# Fitting a nanobody to a Spo0A homolog

A protein surface that mixes exposed aromatic rings with charged side chains and free backbone groups poses a chemical problem. A binder gains by shielding the rings from water, but it pays for any polar group that it buries without a partner. Our example is the stage 0 sporulation protein A (Spo0A) homolog of Halarsenatibacter silvermanii, at a site formed mainly by helices and adjoining loops.

Target sequence: MLVIDDNSSARKISEEYLQAFGFRTELAVDGETVLEKMKEAETSYDLLLMDWKLPGINGLEAAQKIREEYAVQTRSEIILVSAFDREEIMTEPGSRYISDFLIKPFSPSSLFDTIMDVFGYSGRDIVQE

Starting nanobody (VHH): DVQLVESGGGLVQAGGSLRLSCAASGFTFSSSPMYWGRQAPGKGREWVSGIFLNDRIIAYASSVKGRFTISRDNAKNTLYLQMNNLKPEDTALYYCVKPKETEGGGPSLRPSYYYWGQGTQVTVSS

Structure prediction before any mutation:
Amino acid sequence: MLVIDDNSSARKISEEYLQAFGFRTELAVDGETVLEKMKEAETSYDLLLMDWKLPGINGLEAAQKIREEYAVQTRSEIILVSAFDREEIMTEPGSRYISDFLIKPFSPSSLFDTIMDVFGYSGRDIVQE
Amino acid sequence: DVQLVESGGGLVQAGGSLRLSCAASGFTFSSSPMYWGRQAPGKGREWVSGIFLNDRIIAYASSVKGRFTISRDNAKNTLYLQMNNLKPEDTALYYCVKPKETEGGGPSLRPSYYYWGQGTQVTVSS
């Protein structure tokens, strides 16, 4: 997992929750660093937990670049973290590139629920073929 | 070998309660994250609750929060799920779940990276 947040306290809290869930966690402080890690990674990350408001390129811009420039080479899911509600995020052009979003402040339950939903543990109906 | 054996399921009327148990063996139980999952008829698997970080971090799916309580007894290597105010929508096969430990990068979110028990059936009648 990769956590992208410029706030050191928020980054640490996210790391602590993810590690408690049993996930290996790496950190980045801005959108440009995320792109460098995606380019240089020998293995893909399962998930990016990425803050919307980042110095330099923002989280939606970073998500767009990841999907457009690395789509063939990565299967990472992207959860966008924001203090703004879903409706405000959905008006942004880049919102189509994220897997889901998570509103700050979040609890361990809301973080885990969002992750599990993205990875298909939401109890969706099985489609007959 | 990791073994997870669920029990305590049954038929109960809506509004009722059940307590599920999972007997665990083959790993250091107290230090492992542990989960309850479920699968309703015609649906994919759903996470229900998890207990983490030496029982200091607990998570619930929004559909069960406030009604279900996860706990464990490390002396007995047993995981519990207390289910109160049961609804027909809670009807499912309930599984005890443990993440696999890997040396190469920790557990992945893919289904092959979890141990699942055989499940215990819970049926809630209206």
């Amino acid at each position: 997992m990769l956590v992208i947040d410029d706030n050191s306290s928020a980054r640490k809290i996210s790391e602590e929750y993810l590690q408690a869930f049993g996930f290996r966690t790496e950190l980045a402080v801005d959108g440009e660093t995320v792109l460098e890690k995606m380019k240089e990674a020998e293995t893909s990350y399962d998930l990016l937990l990425m803050d919307w408001k980042l110095p330099g390129i923002n989280g939606l811009e970073a998500a767009q670049k990841i999907r457009e420039e690395y789509a063939v080479q990565t299967r990472s899911e992207i959860i966008l973290v924001s203090a703004f509600d879903r409706e405000e995020i959905m008006t942004e052009p880049g919102s189509r590139y994220i897997s889901d979003f998570l509103i700050k402040p979040f609890s361990p339950s809301s973080l885990f629920d969002t992750i599990m939903d993205v990875f298909g543990y939401s109890g969706r109906d099985i489609v007959q073929e | 070998d990791v073994q997870l054996v669920e029990s305590g399921g049954g038929l109960v009327q809506a509004g009722g309660s059940l307590r599920l148990s999972c007997a665990a063996s083959g790993f250091t139980f107290s230090s492992s994250p542990m989960y309850w999952g479920r699968q309703a008829p015609g649906k994919g698997r759903e996470w229900v609750s998890g207990i983490f970080l030496n029982d200091r971090i607990i998570a619930y799916a929004s559909s069960v929060k406030g009604r279900f309580t996860i706990s464990r007894d490390n002396a007995k290597n047993t995981l519990y799920l207390q289910m109160n105010n049961l609804k027909p929508e809670d009807t499912a096969l309930y599984y005890c779940v443990k993440p696999k430990e890997t040396e190469g990068g920790g557990p992945s979110l893919r289904p092959s990276y979890y141990y699942w028990g055989q499940g215990t059936q819970v049926t809630v009648s209206s």

Numbering runs sequentially along each chain and follows no antibody scheme. All structures and outcomes here are computed rather than measured, so real binding may differ. Each variant is built on and compared with the current lead, initially the starting nanobody.

## p.Leu53Ile

The mutation p.Leu53Ile leaves computed binding about unchanged and is not kept. In the binder's CDR2 loop, Leu53 rests against target Ala20. Isoleucine, which branches closer to the backbone, only grazes that alanine, but binder Ile57 now reaches it, possibly making up the difference.

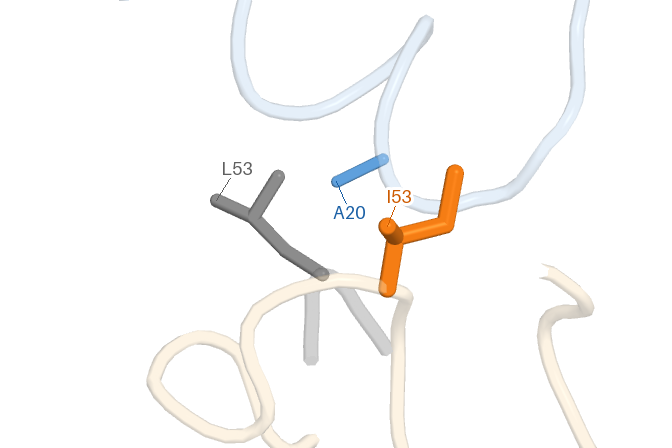
The p.Leu53Ile site beside target Ala20, with the old side chain gray, the new one orange and the target blue. Here and below, any dashes link polar atoms that lie close in one sampled model; the text follows the consensus of the predictions, so the two can differ.

## p.Tyr35Phe + p.Leu109Trp

The variant p.Tyr35Phe + p.Leu109Trp is predicted to bind more weakly, so the current lead stands. Tyr35 in CDR1 contacts target Phe112 and hydrogen-bonds to the backbone of target Phe21. Phenylalanine keeps the ring contact but has no hydroxyl for the bond.

In CDR3, Leu109 nestles among target Met1, Phe23, Ile115 and Phe119, whereas tryptophan engages only the phenylalanines. Binder framework residues 42 to 44 also lose contacts, including backbone hydrogen bonds, with the target's C-terminal tail. Any of these losses could contribute.

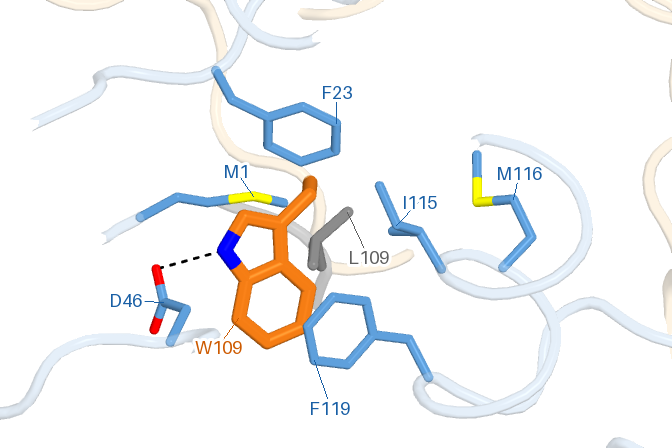
The p.Leu109Trp site with target Met1, Phe23, Asp46, Ile115, Met116 and Phe119.

## p.Pro33Lys + p.Gly105Ser + p.Tyr114Ile

With p.Pro33Lys + p.Gly105Ser + p.Tyr114Ile, computed binding drops sharply, and the variant is discarded. In the current lead, Pro33 of CDR1 lies against target Phe21. In CDR3, Gly105 has no lasting contact, and Tyr114 skims target Phe23, Met116 and Tyr121.

The variant cannot be placed reliably on the target, so its contacts are unknown. A long, charged lysine may be a poor substitute for a compact proline beside an aromatic ring, but the CDR3 mutations could also be responsible.

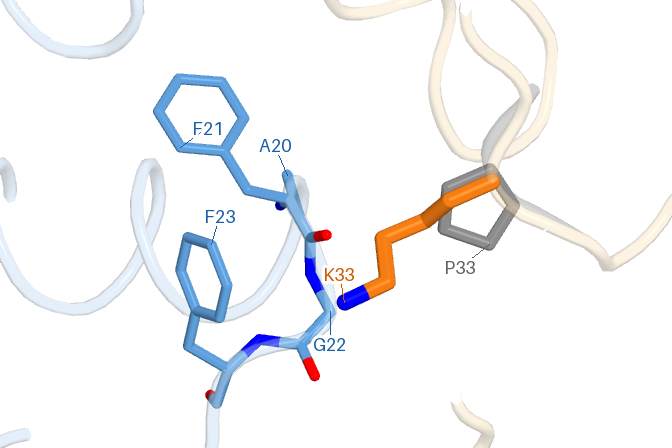
The p.Pro33Lys site, superposed on the earlier design's pose, with target Ala20, Phe21, Gly22 and Phe23.

## p.Phe52Tyr + p.Ile58Leu + p.Leu109Tyr

The combination p.Phe52Tyr + p.Ile58Leu + p.Leu109Tyr underperforms badly in silico and is dropped. Phe52 of CDR2 normally covers target Ala20, Phe21 and Phe112, while binder Ile58 just brushes target Pro108 and Ser109. No dependable binding mode emerges for the variant. Both tyrosines bring hydroxyls to nonpolar patches, where shedding water could be costly, although no mutation here is tested alone.

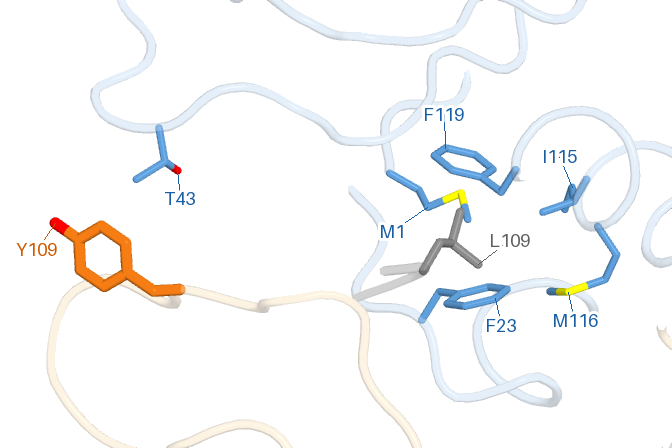
The p.Leu109Tyr site, superposed on the earlier design's pose, with target residues including Met1, Phe23, Ile115 and Phe119.

## p.Gly104Ser + p.Ser108Arg

Together, p.Gly104Ser + p.Ser108Arg are predicted to impair binding, and neither is retained. CDR3 position 104 remains at the fringe of target Arg24 with either residue. The clearer change is at binder position 108, where serine hydrogen-bonds to target Asp46 and arginine finds no steady partner. Losing that bond may explain the decline. An opposite charge nearby does not guarantee a salt bridge, because length and direction must also fit.

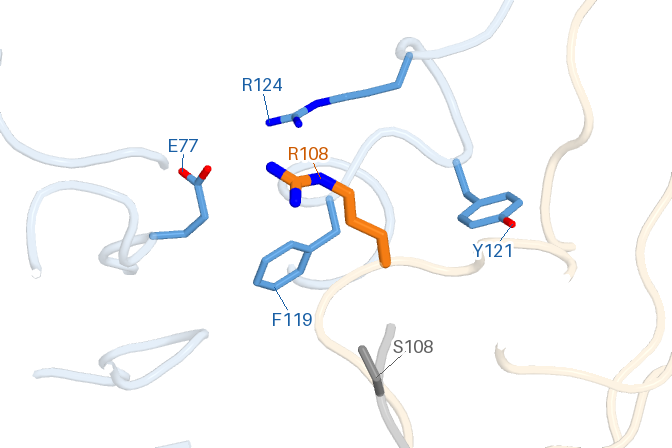
The p.Ser108Arg site, with the old binder superposed on the new pose, and target Glu77, Phe119, Tyr121 and Arg124.

## p.Ile58Thr + p.Leu109Ala

The pair p.Ile58Thr + p.Leu109Ala is predicted to be very harmful and is set aside. The modelled complex is too uncertain to read. Alanine is probably too short to fill the space that Leu109 occupies between target Phe23, Ile115 and Phe119. However, the more polar threonine at binder position 58 may matter too.

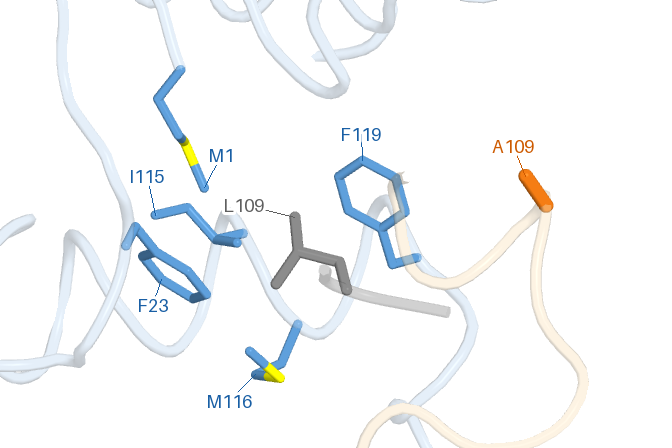
The p.Leu109Ala site, superposed on the earlier design's pose, with target Met1, Phe23, Ile115, Met116 and Phe119.

## p.Ile58Lys

On its own, p.Ile58Lys sends computed binding far down, leaving the starting nanobody as the current lead. Ile58 has only glancing contact with target Pro108 and Ser109, yet the lysine variant settles into no trustworthy pose. The contacts do not explain so large an effect.

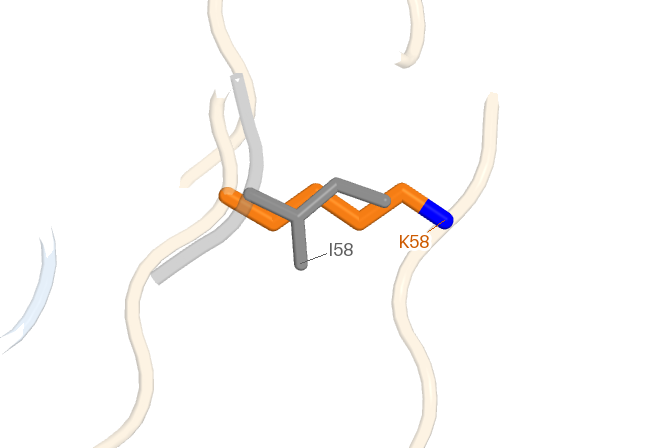
The p.Ile58Lys site, with no target residue close enough to draw.

## p.Tyr35Phe + p.Pro107Val + p.Leu109Trp

The variant p.Tyr35Phe + p.Pro107Val + p.Leu109Trp is predicted to bind more tightly and becomes the current lead. In CDR3, Pro107 simply leans on target Gly22. Valine keeps that contact and adds a backbone-to-backbone hydrogen bond, plausibly because it has the amide hydrogen that proline lacks.

Trp109 lies against target Phe23, Phe112 and Phe119 and hydrogen-bonds to the backbone of target Phe21, the former partner of binder Tyr35. Phe35 now meets target Met116 and Tyr121. Elsewhere, binder Ile57 gains contact with target Ala20, and binder Lys43 leaves target Gly123.

The same mutations at 35 and 109 underperform without p.Pro107Val, so valine makes the difference in this combination. It may let the loop position tryptophan to replace the lost tyrosine bond.

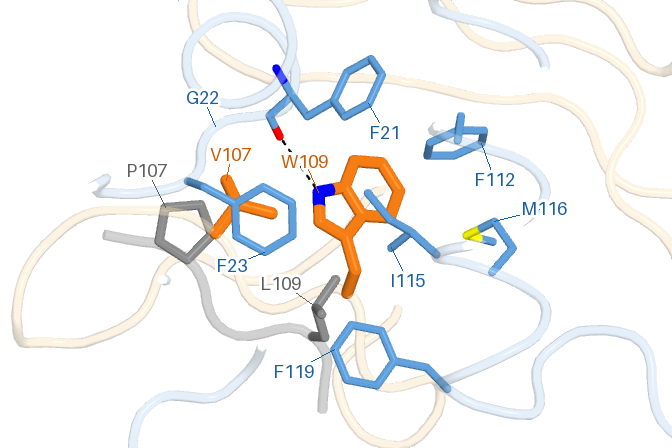
The p.Leu109Trp and p.Pro107Val sites with target Phe21, Gly22, Phe23, Phe112, Ile115, Met116 and Phe119.

## p.Leu53Ile + p.Ile58Lys

Adding p.Leu53Ile + p.Ile58Lys gives a variant that outperforms the current lead in silico, and both mutations are carried forward. Like the leucine it replaces, Ile53 touches target Ala20 and shares a backbone hydrogen bond with it. Lys58 stays as marginal to target Pro108 and Ser109 as isoleucine.

These contacts offer no explanation for the gain. In the starting nanobody, the first mutation is predicted to be harmless and the second very harmful, so their effects appear to depend on each other or on the surrounding sequence.

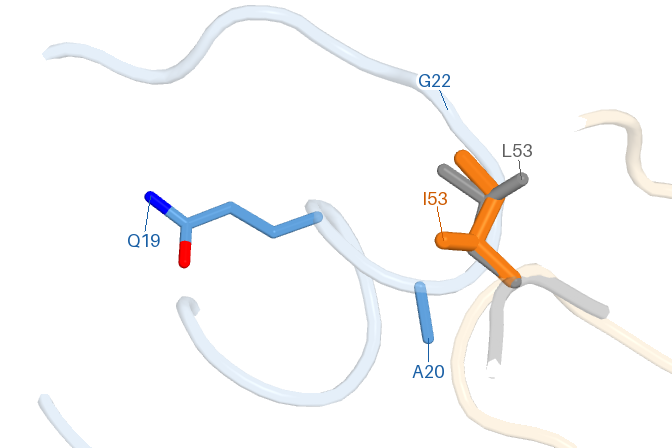
The p.Leu53Ile site with target Gln19, Ala20 and Gly22.

## p.Phe29Ser

Computed binding goes up with p.Phe29Ser, which joins the current lead. Neither residue at this CDR1 position makes sustained contact with the target. The changes appear in CDR3, where Trp109 gains contact with target Met116 and Arg110 hydrogen-bonds to the backbone of target Arg75. The effect is presumably indirect, perhaps an adjustment of the loops after a bulky ring is removed.

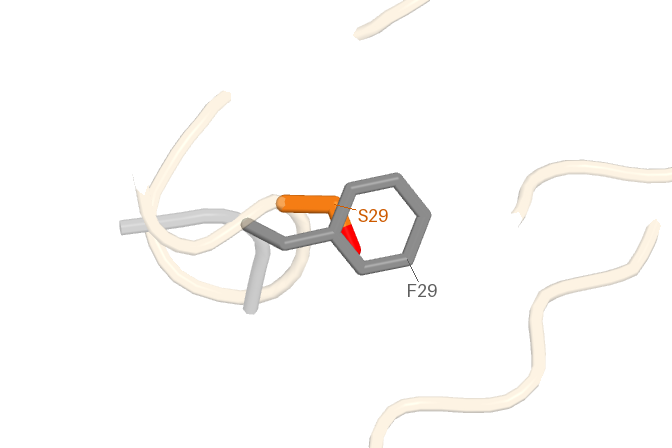
The p.Phe29Ser site, with no target residue near enough to appear.

## p.Asn54Met + p.Ala59Tyr

Weaker binding is predicted for p.Asn54Met + p.Ala59Tyr, so neither is adopted. Locally, both CDR2 mutations add contacts. Met54 reaches target Ala20, where asparagine has no steady partner. Tyr59 keeps alanine's contacts with target Ser109 and Phe112, and also touches and hydrogen-bonds to target Asp113.

However, the nanobody shifts. Its Trp47, Trp109 and Arg110 find new partners in the target's tail, while its Pro33 leaves target Phe21 and its Phe35 leaves target Met116 and Tyr121. The added bulk seems to cost central hydrophobic contacts.

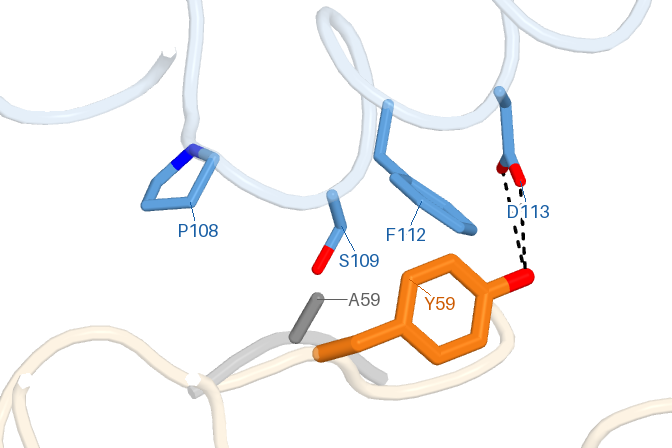
The p.Ala59Tyr site with target Pro108, Ser109, Phe112 and Asp113.

## p.Phe52Trp

The single mutation p.Phe52Trp is predicted to impair binding severely and is rejected. Tryptophan covers the same target residues as phenylalanine: Ala20, Phe21 and Phe112. Yet binder Ala59 loses target Phe112 and binder Trp109 loses target Ile115, and a new salt bridge from binder Arg110 to target Asp46 does not compensate. The larger ring may prop apart a closely fitted interface.

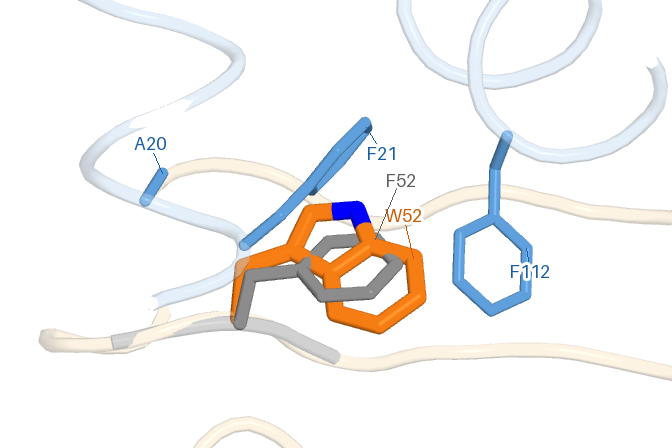
The p.Phe52Trp site with target Ala20, Phe21 and Phe112.

## p.Asn54Leu

The mutation p.Asn54Leu is predicted to be harmless but no real help, and the current lead keeps Asn54. Asparagine has no stable contact here, and leucine only skirts target Glu16 and Ala20. It probably buries too little surface to matter.

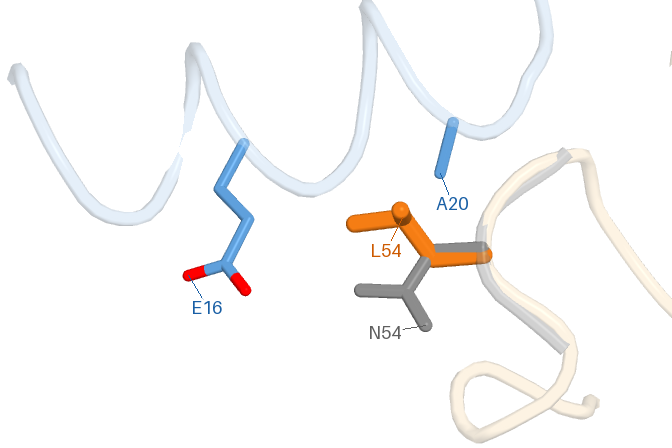
The p.Asn54Leu site with target Glu16 and Ala20.

## p.Phe52Leu + p.Ile57Glu + p.Trp109Pro

Computed binding falls steeply with p.Phe52Leu + p.Ile57Glu + p.Trp109Pro, and none is kept. No credible arrangement of the complex is found, but each mutation is suspect. Leucine removes the aromatic ring facing target Phe21 and Phe112. Ile57 lies along target Glu16, Tyr17, Ala20 and Pro108, where glutamate would meet a like charge and nonpolar surface. Proline can neither supply tryptophan's hydrogen bond to target Phe21 nor span its broad hydrophobic patch.

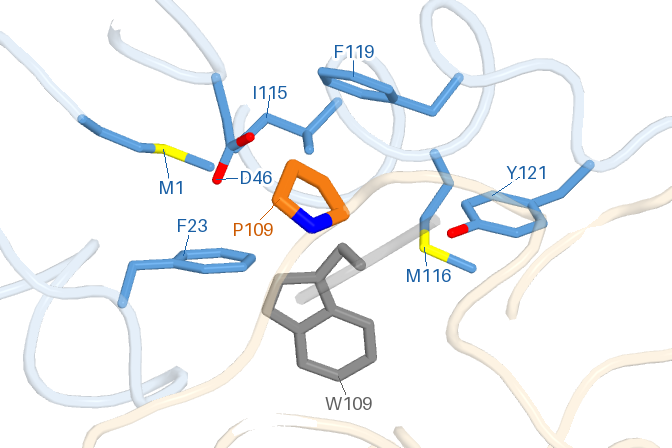
The p.Trp109Pro site with target residues including Phe23, Ile115, Met116 and Phe119.

## p.Ala59Asp + p.Arg110Lys

The variant p.Ala59Asp + p.Arg110Lys is predicted to bind far more weakly and does not replace the current lead. Asp59 hydrogen-bonds to target Ser109 and forms a salt bridge with target Arg124, but it gives up target Phe112 and sits near the like charge of target Asp113.

Binder Arg110, although close to the positive target Arg75, bonds to that residue's backbone, pairs with target Glu77 and lies against target Phe119. Lys110 makes only a backbone hydrogen bond to target Tyr121. The pose also shifts, with new framework bonds to the target's tail, while binder Phe35 loses target Met116 and Tyr121. Both charge repulsion and the lost arginine contacts are plausible causes.

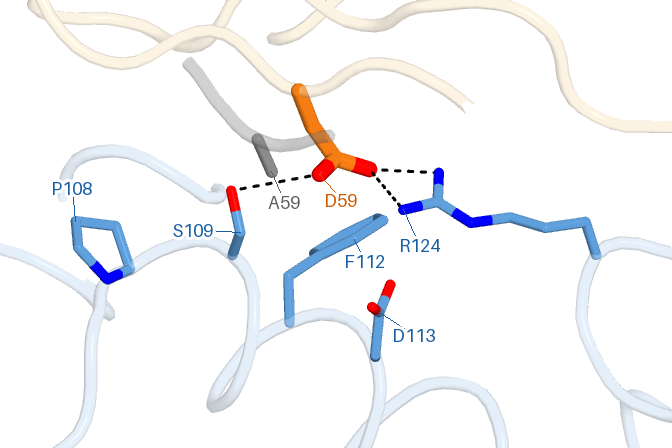
The p.Ala59Asp site with target Pro108, Ser109, Phe112, Asp113 and Arg124.

## The resulting design

The best design carries p.Phe29Ser + p.Tyr35Phe + p.Leu53Ile + p.Ile58Lys + p.Pro107Val + p.Leu109Trp. It far outperforms the starting nanobody in silico, and its interface is predicted with confidence.

Final sequence: DVQLVESGGGLVQAGGSLRLSCAASGFTSSSSPMFWGRQAPGKGREWVSGIFINDRIKAYASSVKGRFTISRDNAKNTLYLQMNNLKPEDTALYYCVKPKETEGGGVSWRPSYYYWGQGTQVTVSS

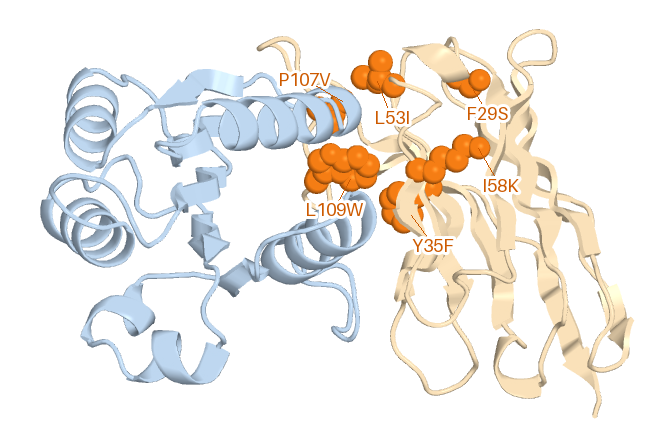
The whole final complex, with the target pale blue, the binder pale orange and side chains that differ from the start as orange spheres.

## What this target wants from a binder

The predictions favor a closely fitted nonpolar cover over target Phe21, Phe23, Phe112, Met116, Phe119 and Tyr121. Binder Pro33, Phe35, Phe52 and Trp109 supply much of it, with framework Trp47 alongside and Ile57 extending toward target Tyr17. They also favor partners for the target backbone at Phe21 and Gly22, provided by binder Trp109 and Val107. The Phe35 and Trp109 pair is predicted to help only when Val107 accompanies it.

Among the binder residues tried, the predictions prefer phenylalanine at 52 and, on evidence from combined mutations, a small alanine at 59, serine at 108 and arginine at 110 near target Glu77. Binder Ser29 and the Ile53 and Lys58 pair are favored in this background without adding contacts of their own, while position 54 tolerates leucine.

The predictions argue against extra bulk at binder position 52 and, less conclusively, against bulk or negative charge at 59, charge at 33 or 57, and small residues at 109. New contacts at the rim appear to be a poor trade whenever they loosen the hydrophobic center.